Student: The target is a bacterial CRM domain-containing protein: MMINSKQRAYLRALANPYEPIIQVGKGSLTPAVKASVSEALEARELIKIRVLKNNDQDVKELASALAASVSADLVQTMGRNFILYRPNSEKPVIELPK

The starting binder is this nanobody: EVQLVESGGGLVQAGGSLRLFCAASGFTFSFYDMAWLRQAPGKRREWVATISFTGSTTYADSVKDRFTISRDNAKNTVSLQMNSLKPEDTAIYFCARQRGTSRDRGDEGFDYWGQGTQVTVSS

In silico complex, binder last:
């Protein structure tokens, strides 16, 4: 559920070259957005999300709220991008360091 | 329900070309890396090519420069263009969805498979 600082650094390094998989515009935390993010996490475990410029919400607040709503860890916020982590429910692929 | 349906297989002479298609449904196609694998008679299934969700491609050495994998996220399809075909390319070709970011190219690196389409290359 919660990742430690060593694990967070590991995930940041893995996600650094990622392209955003989901872009969040106005109306940010709709059920459809949450479902899409949950499916993307189940598909890939570690994802980058972009907050579009037409969204006036604070990116850090949005990222924290979305992470909580889909039971994910917020790994990093970088400008208008943020990174979420949630291991696959059945067969995790990413192995975190101890 | 996740479904992968291959098509485009058939009989072709050595040196010829063939294009395979895979239609995907029941999941958000754009979130997944996709692959082609093949199984020749009496042999284990082998990885052929992968296309990442962003479009980056990798190929087995045996098919590099002859085969091209591509995807169309608007149509939920993966394609495999096969040129300069050889008798050793004869196999059942399978479309597969990659399990997350797994680097395992054996069967356990994939969570869903199509039924396969037969490609037969005559000499």
């Amino acid at each position: 559920m919660m990742i430690n600082s060593k694990q967070r650094a590991y995930l940041r390094a893995l996600a650094n070259p990622y392209e955003p998989i989901i872009q969040v515009g106005k109306g940010s935390l709709t059920p459809a957005v949450k479902a899409s993010v949950s499916e993307a996490l189940e598909a890939r475990e570690l994802i980058k999300i972009r907050v579009l410029k037409n969204n006036d919400q604070d990116v850090k607040e949005l990222a924290s709220a979305l992470a909580a709503s889909v039971s994910a860890d917020l790994v990093q916020t970088m400008g208008r991008n943020f990174i979420l982590y949630r291991p696959n429910s059945e067969k995790p692929v990413i192995e975190l360091p101890k | 329900e996740v479904q992968l349906v291959e098509s485009g297989g058939g009989l072709v002479q050595a040196g010829g070309s063939l294009r395979l298609f895979c239609a995907a449904s029941g999941f958000t196609f754009s979130f997944y890396d996709m692959a082609w694998l093949r199984q020749a008679p009496g042999k284990r299934r082998e990885w052929v090519a992968t296309i990442s969700f962003t479009g980056s491609t990798t190929y087995a050495d045996s098919v590099k420069d002859r085969f091209t994998i591509s995807r169309d996220n608007a149509k939920n399809t993966v394609s495999l263009q096969m040129n300069s075909l050889k008798p050793e390319d004869t196999a059942i070709y399978f479309c597969a969805r990659q399990r997350g970011t797994s680097r395992d190219r054996g069967d356990e690196g994939f969570d869903y498979w199509g039924q396969g389409t037969q490609v037969t290359v005559s000499s």

Tutor: All the structures and binding effects here come from computation rather than measurement.

Student: What does Arg99Lys do in the binder's CDR3?

Tutor: It underperforms in silico. Arg99 rests against the target's Lys91 and Val93, despite sharing Lys91's positive charge, while lysine finds no lasting contact in this setting. Losing that packing probably explains the drop. The starting design remains the template, the best so far on which each candidate is built.

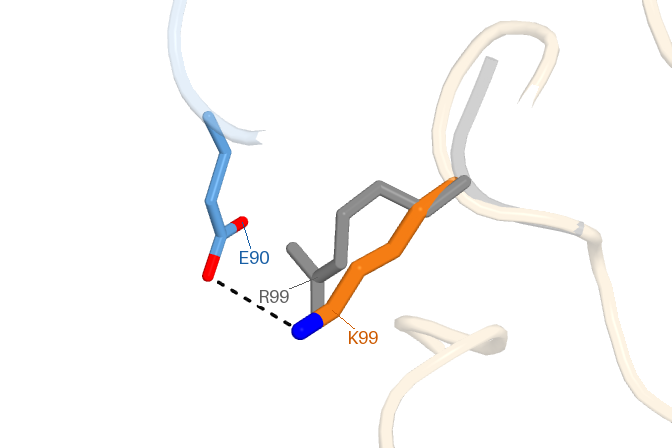
Arg99Lys near target Glu90, with the old binder overlaid on the new pose, the old side chain gray, the new one orange and target residues blue. The close-ups each come from a single predicted structure, whose polar contacts are dashed; the text follows the consensus of the predictions, so the two can differ.

Student: How about Phe27Asn/Asp33Gln/Phe53Glu?

Tutor: That is a large predicted loss, with no reliable placement on the target. In the template, Phe27 grazes target Glu39, Asp33 forms a salt bridge with target Arg44, and Phe53 lies against target Ile21 and Arg44. Removing Asp33's charge may hurt, but the three effects cannot be separated.

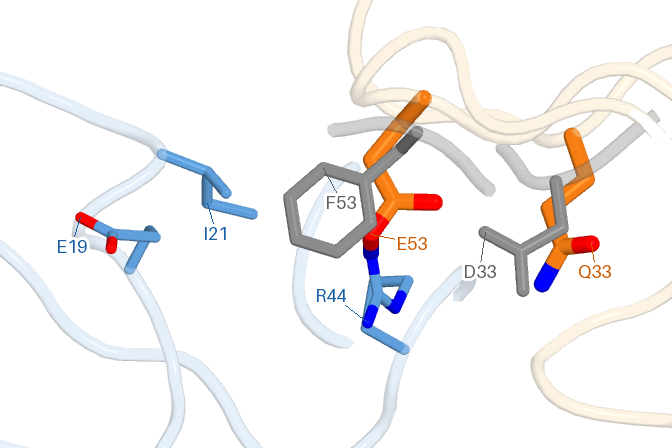
Phe53Glu and Asp33Gln with target Glu19, Ile21 and Arg44.

Student: And Phe53Ile alone, in CDR2?

Tutor: Predicted binding is about the same, so the template stays. Isoleucine keeps the contact with target Arg44 and gives up the one with Ile21, which suggests that the aromatic ring is dispensable here.

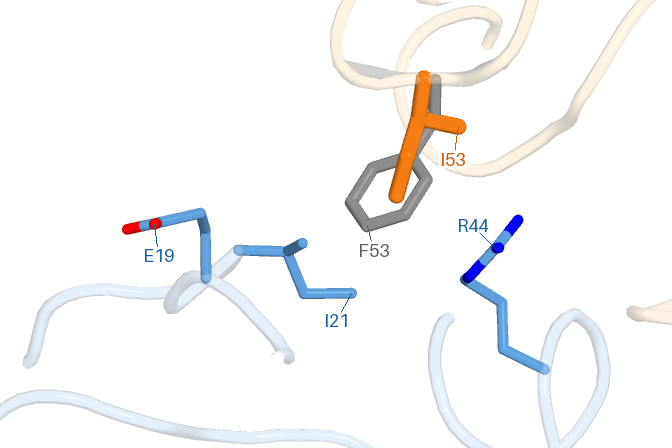
Phe53Ile with target Glu19, Ile21 and Arg44.

Student: What happens with Thr101Ile in CDR3?

Tutor: It outperforms in silico and becomes the template. Threonine only skims the target's Tyr18, Arg44, Val93 and Ile94, whereas isoleucine settles against Arg44, Glu45, Val93 and Ile94. A larger, nonpolar side chain plausibly suits those hydrophobic residues and the carbon stems of the charged ones. Elsewhere, binder Tyr32 gains packing and a hydrogen bond with target Glu39, and binder Arg99 trades its contact with target Val93 for a salt bridge to Glu90.

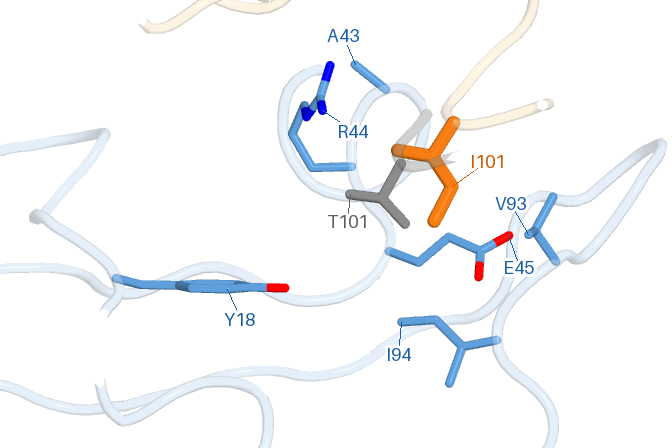
Thr101Ile among target Tyr18, Arg44, Glu45, Val93 and Ile94.

Student: How does Phe27Thr/Phe31Arg/Gly100Lys compare?

Tutor: It is expected to be a much weaker binder, and its position on the target is uncertain. The template's Phe31, in CDR1, nestles against target Ile21, Ile22, Glu39 and Ala40, with a backbone hydrogen bond to Arg44. Charged arginine probably suits that largely nonpolar patch poorly, though changing the lightly contacting Phe27 and Gly100 could also contribute.

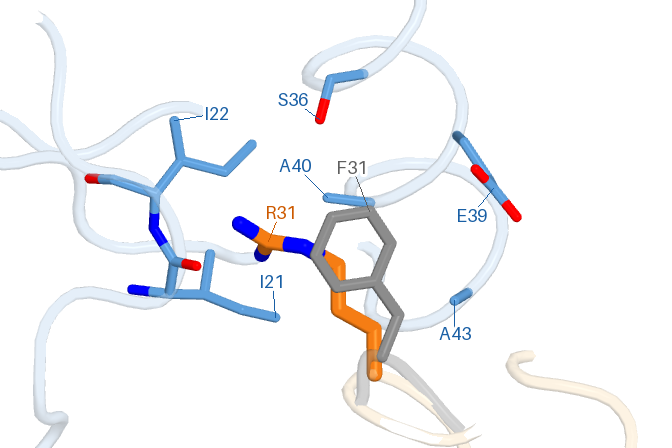
Phe31Arg overlaid on the template's pose, near target Ile21, Ile22, Glu39 and Ala40.

Student: What about Glu108Ser in CDR3?

Tutor: It comes out roughly level in silico and is not kept. Glu108's salt bridge to target Lys91 gives way to hydrogen bonding from serine, while binder Asp104 picks up a salt bridge to the same lysine. These exchanges may cancel out.

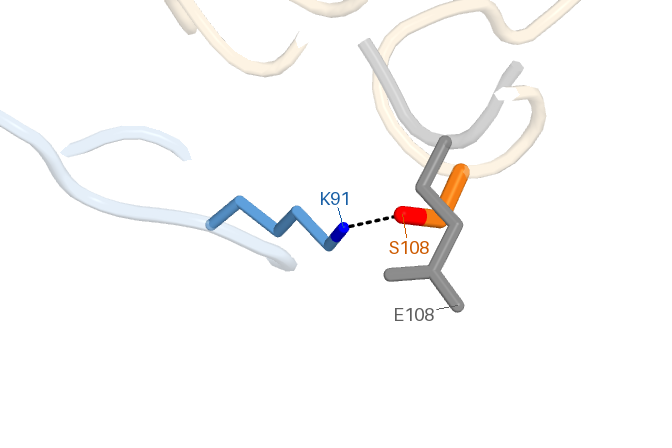
Glu108Ser beside target Lys91.

Student: And Phe53Tyr/Gly100Leu/Ile101Tyr?

Tutor: This candidate underperforms badly in silico, leaving no trustworthy pose to inspect. All three residues grow: Phe53 against target Ile21 and Arg44, Gly100 near target Ala43 and Asn88, and Ile101 in the target patch around Val93. Crowding is plausible, but no single mutation can be blamed.

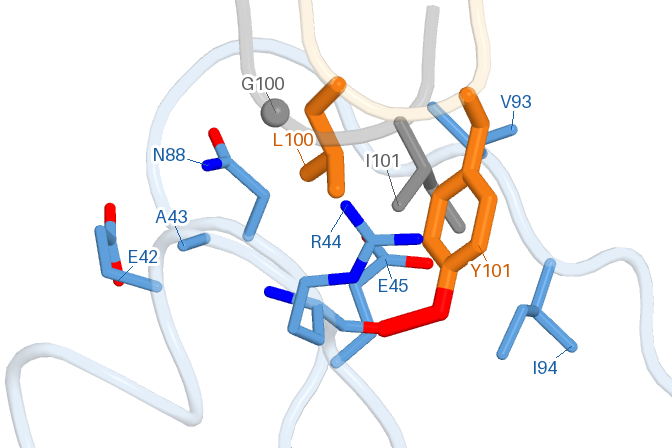
Ile101Tyr and Gly100Leu with target Ala43, Arg44, Glu45, Asn88 and Val93.

Student: What comes of Phe53Glu/Thr58Lys/Arg99Lys?

Tutor: A predicted gain, and this becomes the template. Glu53 loses phenylalanine's contact with target Ile21 but still lies along Arg44, now with a salt bridge. Lys99 keeps arginine's salt bridge to target Glu90 and rests against both Glu90 and Lys91, without the close approach of like charges. Binder Asp104 also pairs with target Lys91, while position 58 in CDR2 has no stable contact before or after.

Better charge matching is a reasonable reading, though no mutation earns the credit alone. Arg99Lys by itself is a predicted loss in the starting design, so its surroundings seem to matter.

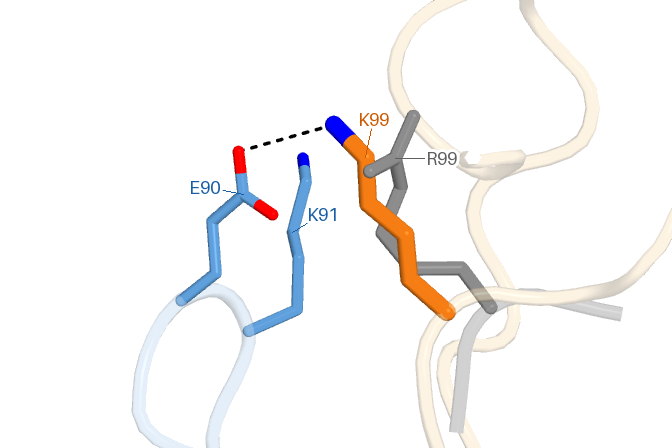
Arg99Lys with target Glu90 and Lys91.

Student: How does Thr28Glu/Gly100His/Glu108Trp fare?

Tutor: It is predicted to weaken binding sharply, and no dependable binding arrangement emerges. Thr28 in CDR1 hydrogen-bonds to target Glu39, which a glutamate could repel. Gly100 and Glu108 only brush the target, near Ala43 and Lys91 respectively, and bulky rings there might also disturb the loop.

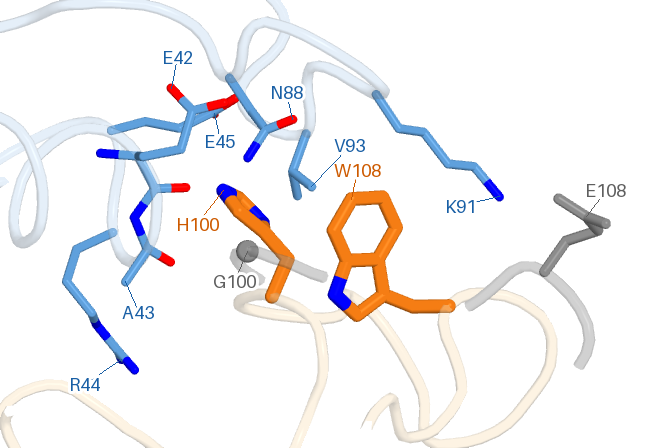
Gly100His and Glu108Trp with target Glu42, Ala43, Asn88 and Lys91.

Student: What does Arg103Pro do in CDR3?

Tutor: It brings a large predicted loss. Neither residue holds a contact with the target, but the neighbouring Asp104 loses its salt bridge to target Lys91. Proline restricts the backbone, so the effect may come through the shape of the loop.

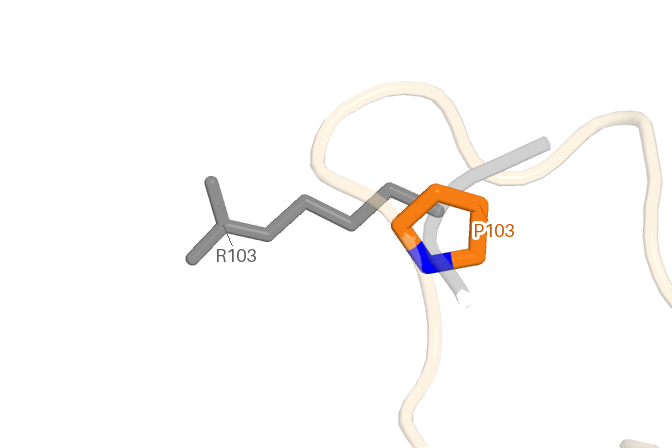
Arg103Pro, with no target residue close enough to be drawn.

Student: And Tyr32Glu in CDR1?

Tutor: The candidate is expected to be a far weaker binder and cannot be placed with any certainty. Tyr32 leans on target Glu39 and Ala43 and hydrogen-bonds to Glu39. Glutamate removes the ring and would set a negative charge beside an acidic residue, both likely costs.

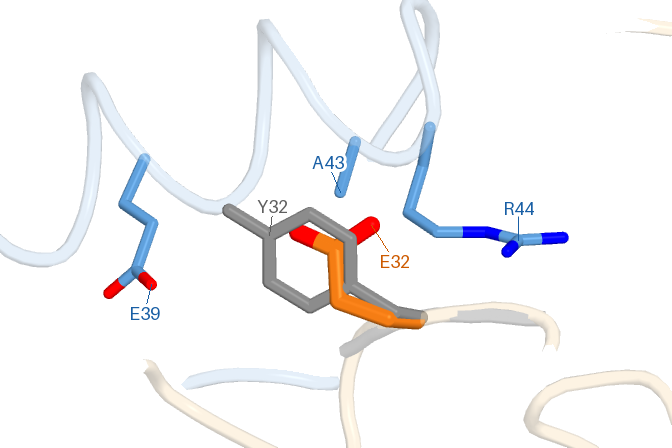
Tyr32Glu overlaid on the template's pose, near target Glu39, Ala43 and Arg44.

Student: What about Gly100Ser on its own?

Tutor: It underperforms in silico. Glycine lightly touches target Glu42, Ala43 and Asn88. Serine presses more closely on Asn88, but binder Lys99 loses its salt bridge to target Glu90 and its packing against Lys91, and binder Ile101 leaves target Glu45. Even a small side chain here appears to displace its neighbours.

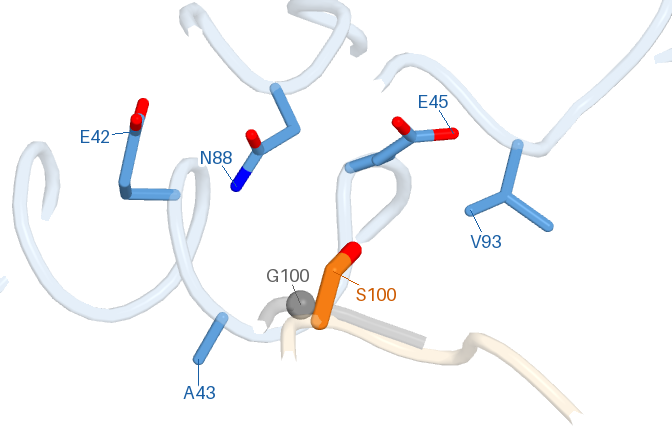
Gly100Ser with target Glu42, Ala43, Glu45, Asn88 and Val93.

Student: How does Lys99His/Gly100Phe/Ile101Phe turn out?

Tutor: Binding is predicted to weaken greatly. Phe100 takes over Ile101's target partners Arg44, Val93 and Ile94, while Phe101 sits against Lys91 and Val93. His99 lacks lysine's contacts with target Glu90 and Lys91 and merely grazes Ala43 and Asn88. Binder Arg103 comes close to the similarly charged target Arg44, and the binder loses Tyr32's hydrogen bond and Asp104's salt bridge. The loop seems to accommodate the rings at the expense of its polar pairings.

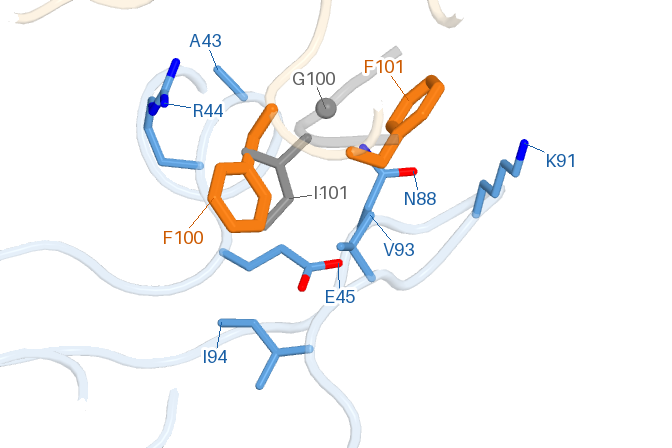
Ile101Phe and Gly100Phe with target Arg44, Lys91, Val93 and Ile94.

Student: And Ser102Phe, in the same loop?

Tutor: It underperforms by a wide margin in silico. Serine fits against target Lys91, whereas phenylalanine finds no stable partner. Binder Lys99 also loses its packing with Lys91, and binder Ile101 with target Arg44 and Glu45. The ring is probably too large for the loop to sit as before.

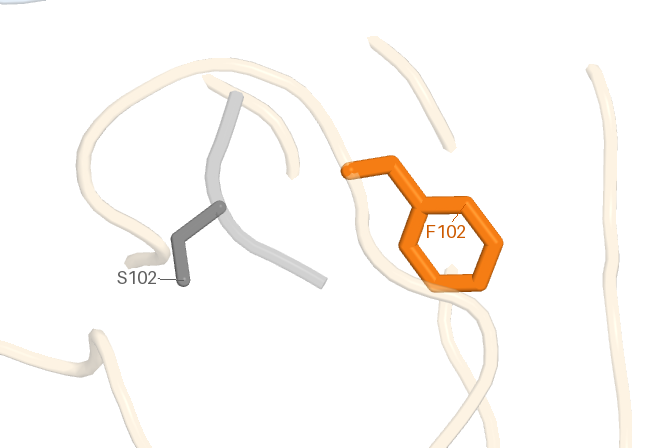
Ser102Phe, with the old binder overlaid on the new pose and no target residue near enough to be drawn.

Student: Where does Phe31Leu/Asp33Ala/Gly100Leu land?

Tutor: It is a steep predicted loss, and how it would sit on the target is unclear. In the template, Phe31 covers target Ile21, Ile22, Glu39 and Ala40, Asp33 pairs with target Arg44, and Gly100 skims target Glu42, Ala43 and Asn88. Losing the ring, removing the charge and adding bulk at position 100 could each hurt, but this candidate cannot tell them apart.

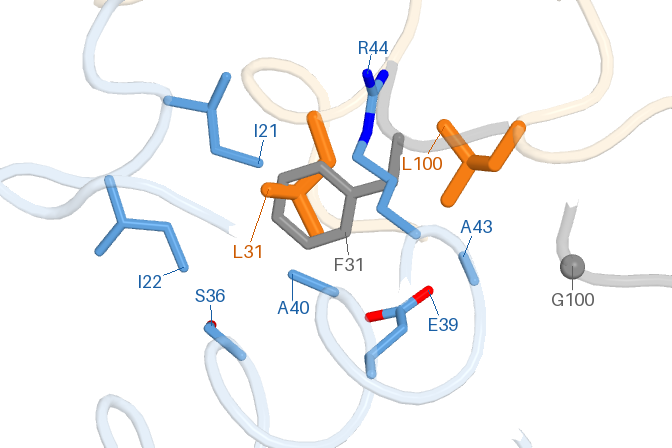
Phe31Leu and Gly100Leu with target Ile21, Ile22, Glu39, Ala40, Ala43 and Arg44.

Student: What does Ser30Arg/Ser52Thr/Glu108Ser give?

Tutor: It is predicted to strengthen binding and becomes the template. Ser30 in CDR1 has no lasting target contact, but arginine reaches the backbone of target Ile21 with a hydrogen bond. Position 52 in CDR2 still has no steady partner, position 108 still just brushes target Lys91, and binder Ile101 loses its contact with target Ile94. The new hydrogen bond may explain the gain, but no candidate isolates it.

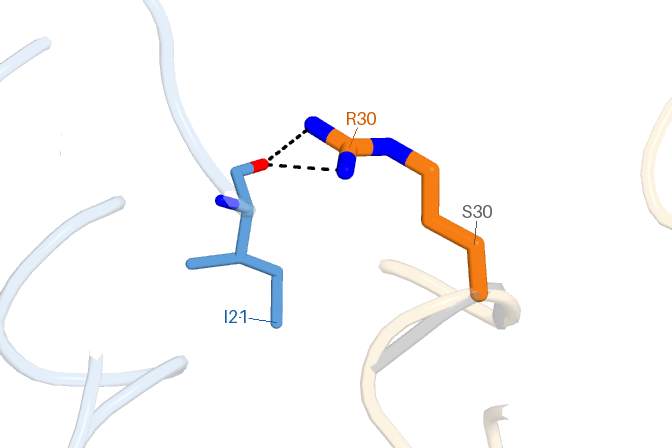
Ser30Arg beside target Ile21.

Student: Which design is best overall?

Tutor: That last template, carrying Ser30Arg/Ser52Thr/Phe53Glu/Thr58Lys/Arg99Lys/Thr101Ile/Glu108Ser. It is expected to be a much stronger binder than the starting design, and its interface is predicted with confidence.

Its sequence is: EVQLVESGGGLVQAGGSLRLFCAASGFTFRFYDMAWLRQAPGKRREWVATITETGSTKYADSVKDRFTISRDNAKNTVSLQMNSLKPEDTAIYFCARQKGISRDRGDSGFDYWGQGTQVTVSS

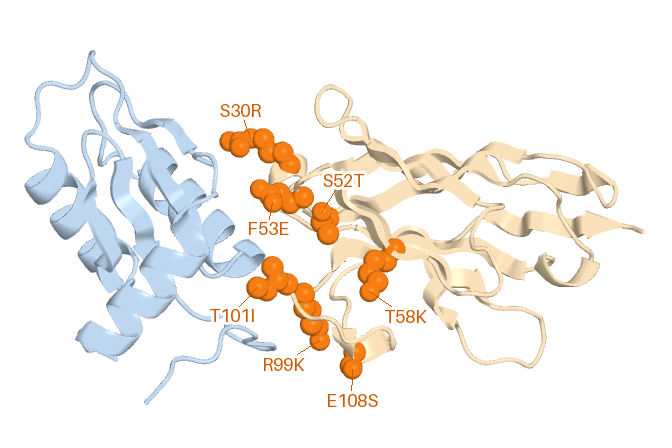
The final complex, with the target pale blue, the binder pale orange and the side chains that differ from the start as orange spheres.

Student: So what does this target want from a binder?

Tutor: In CDR1, the predictions favor aromatic residues: Phe31 against the target's Ile21, Ile22 and Ala40, and Tyr32 joining Thr28 in hydrogen bonding to target Glu39. Binder Arg30 can add a bond to the target's backbone. Acidic side chains at binder positions 33 and 53 complement target Arg44, although 53 also accepts phenylalanine or isoleucine.

In CDR3, they favor nonpolar Ile101 against target Arg44, Glu45 and Val93, flanked by small Gly100 and Ser102. Binder Lys99 and Asp104 supply opposite charges for target Glu90 and Lys91.

The predictions argue against an acid at binder position 32, a side chain at 100, a large ring at 102 and proline at 103. Replacing the binder's Thr28, Phe31 or Asp33, or putting an aromatic residue at 101, also looks risky, though that evidence comes only from combined mutations.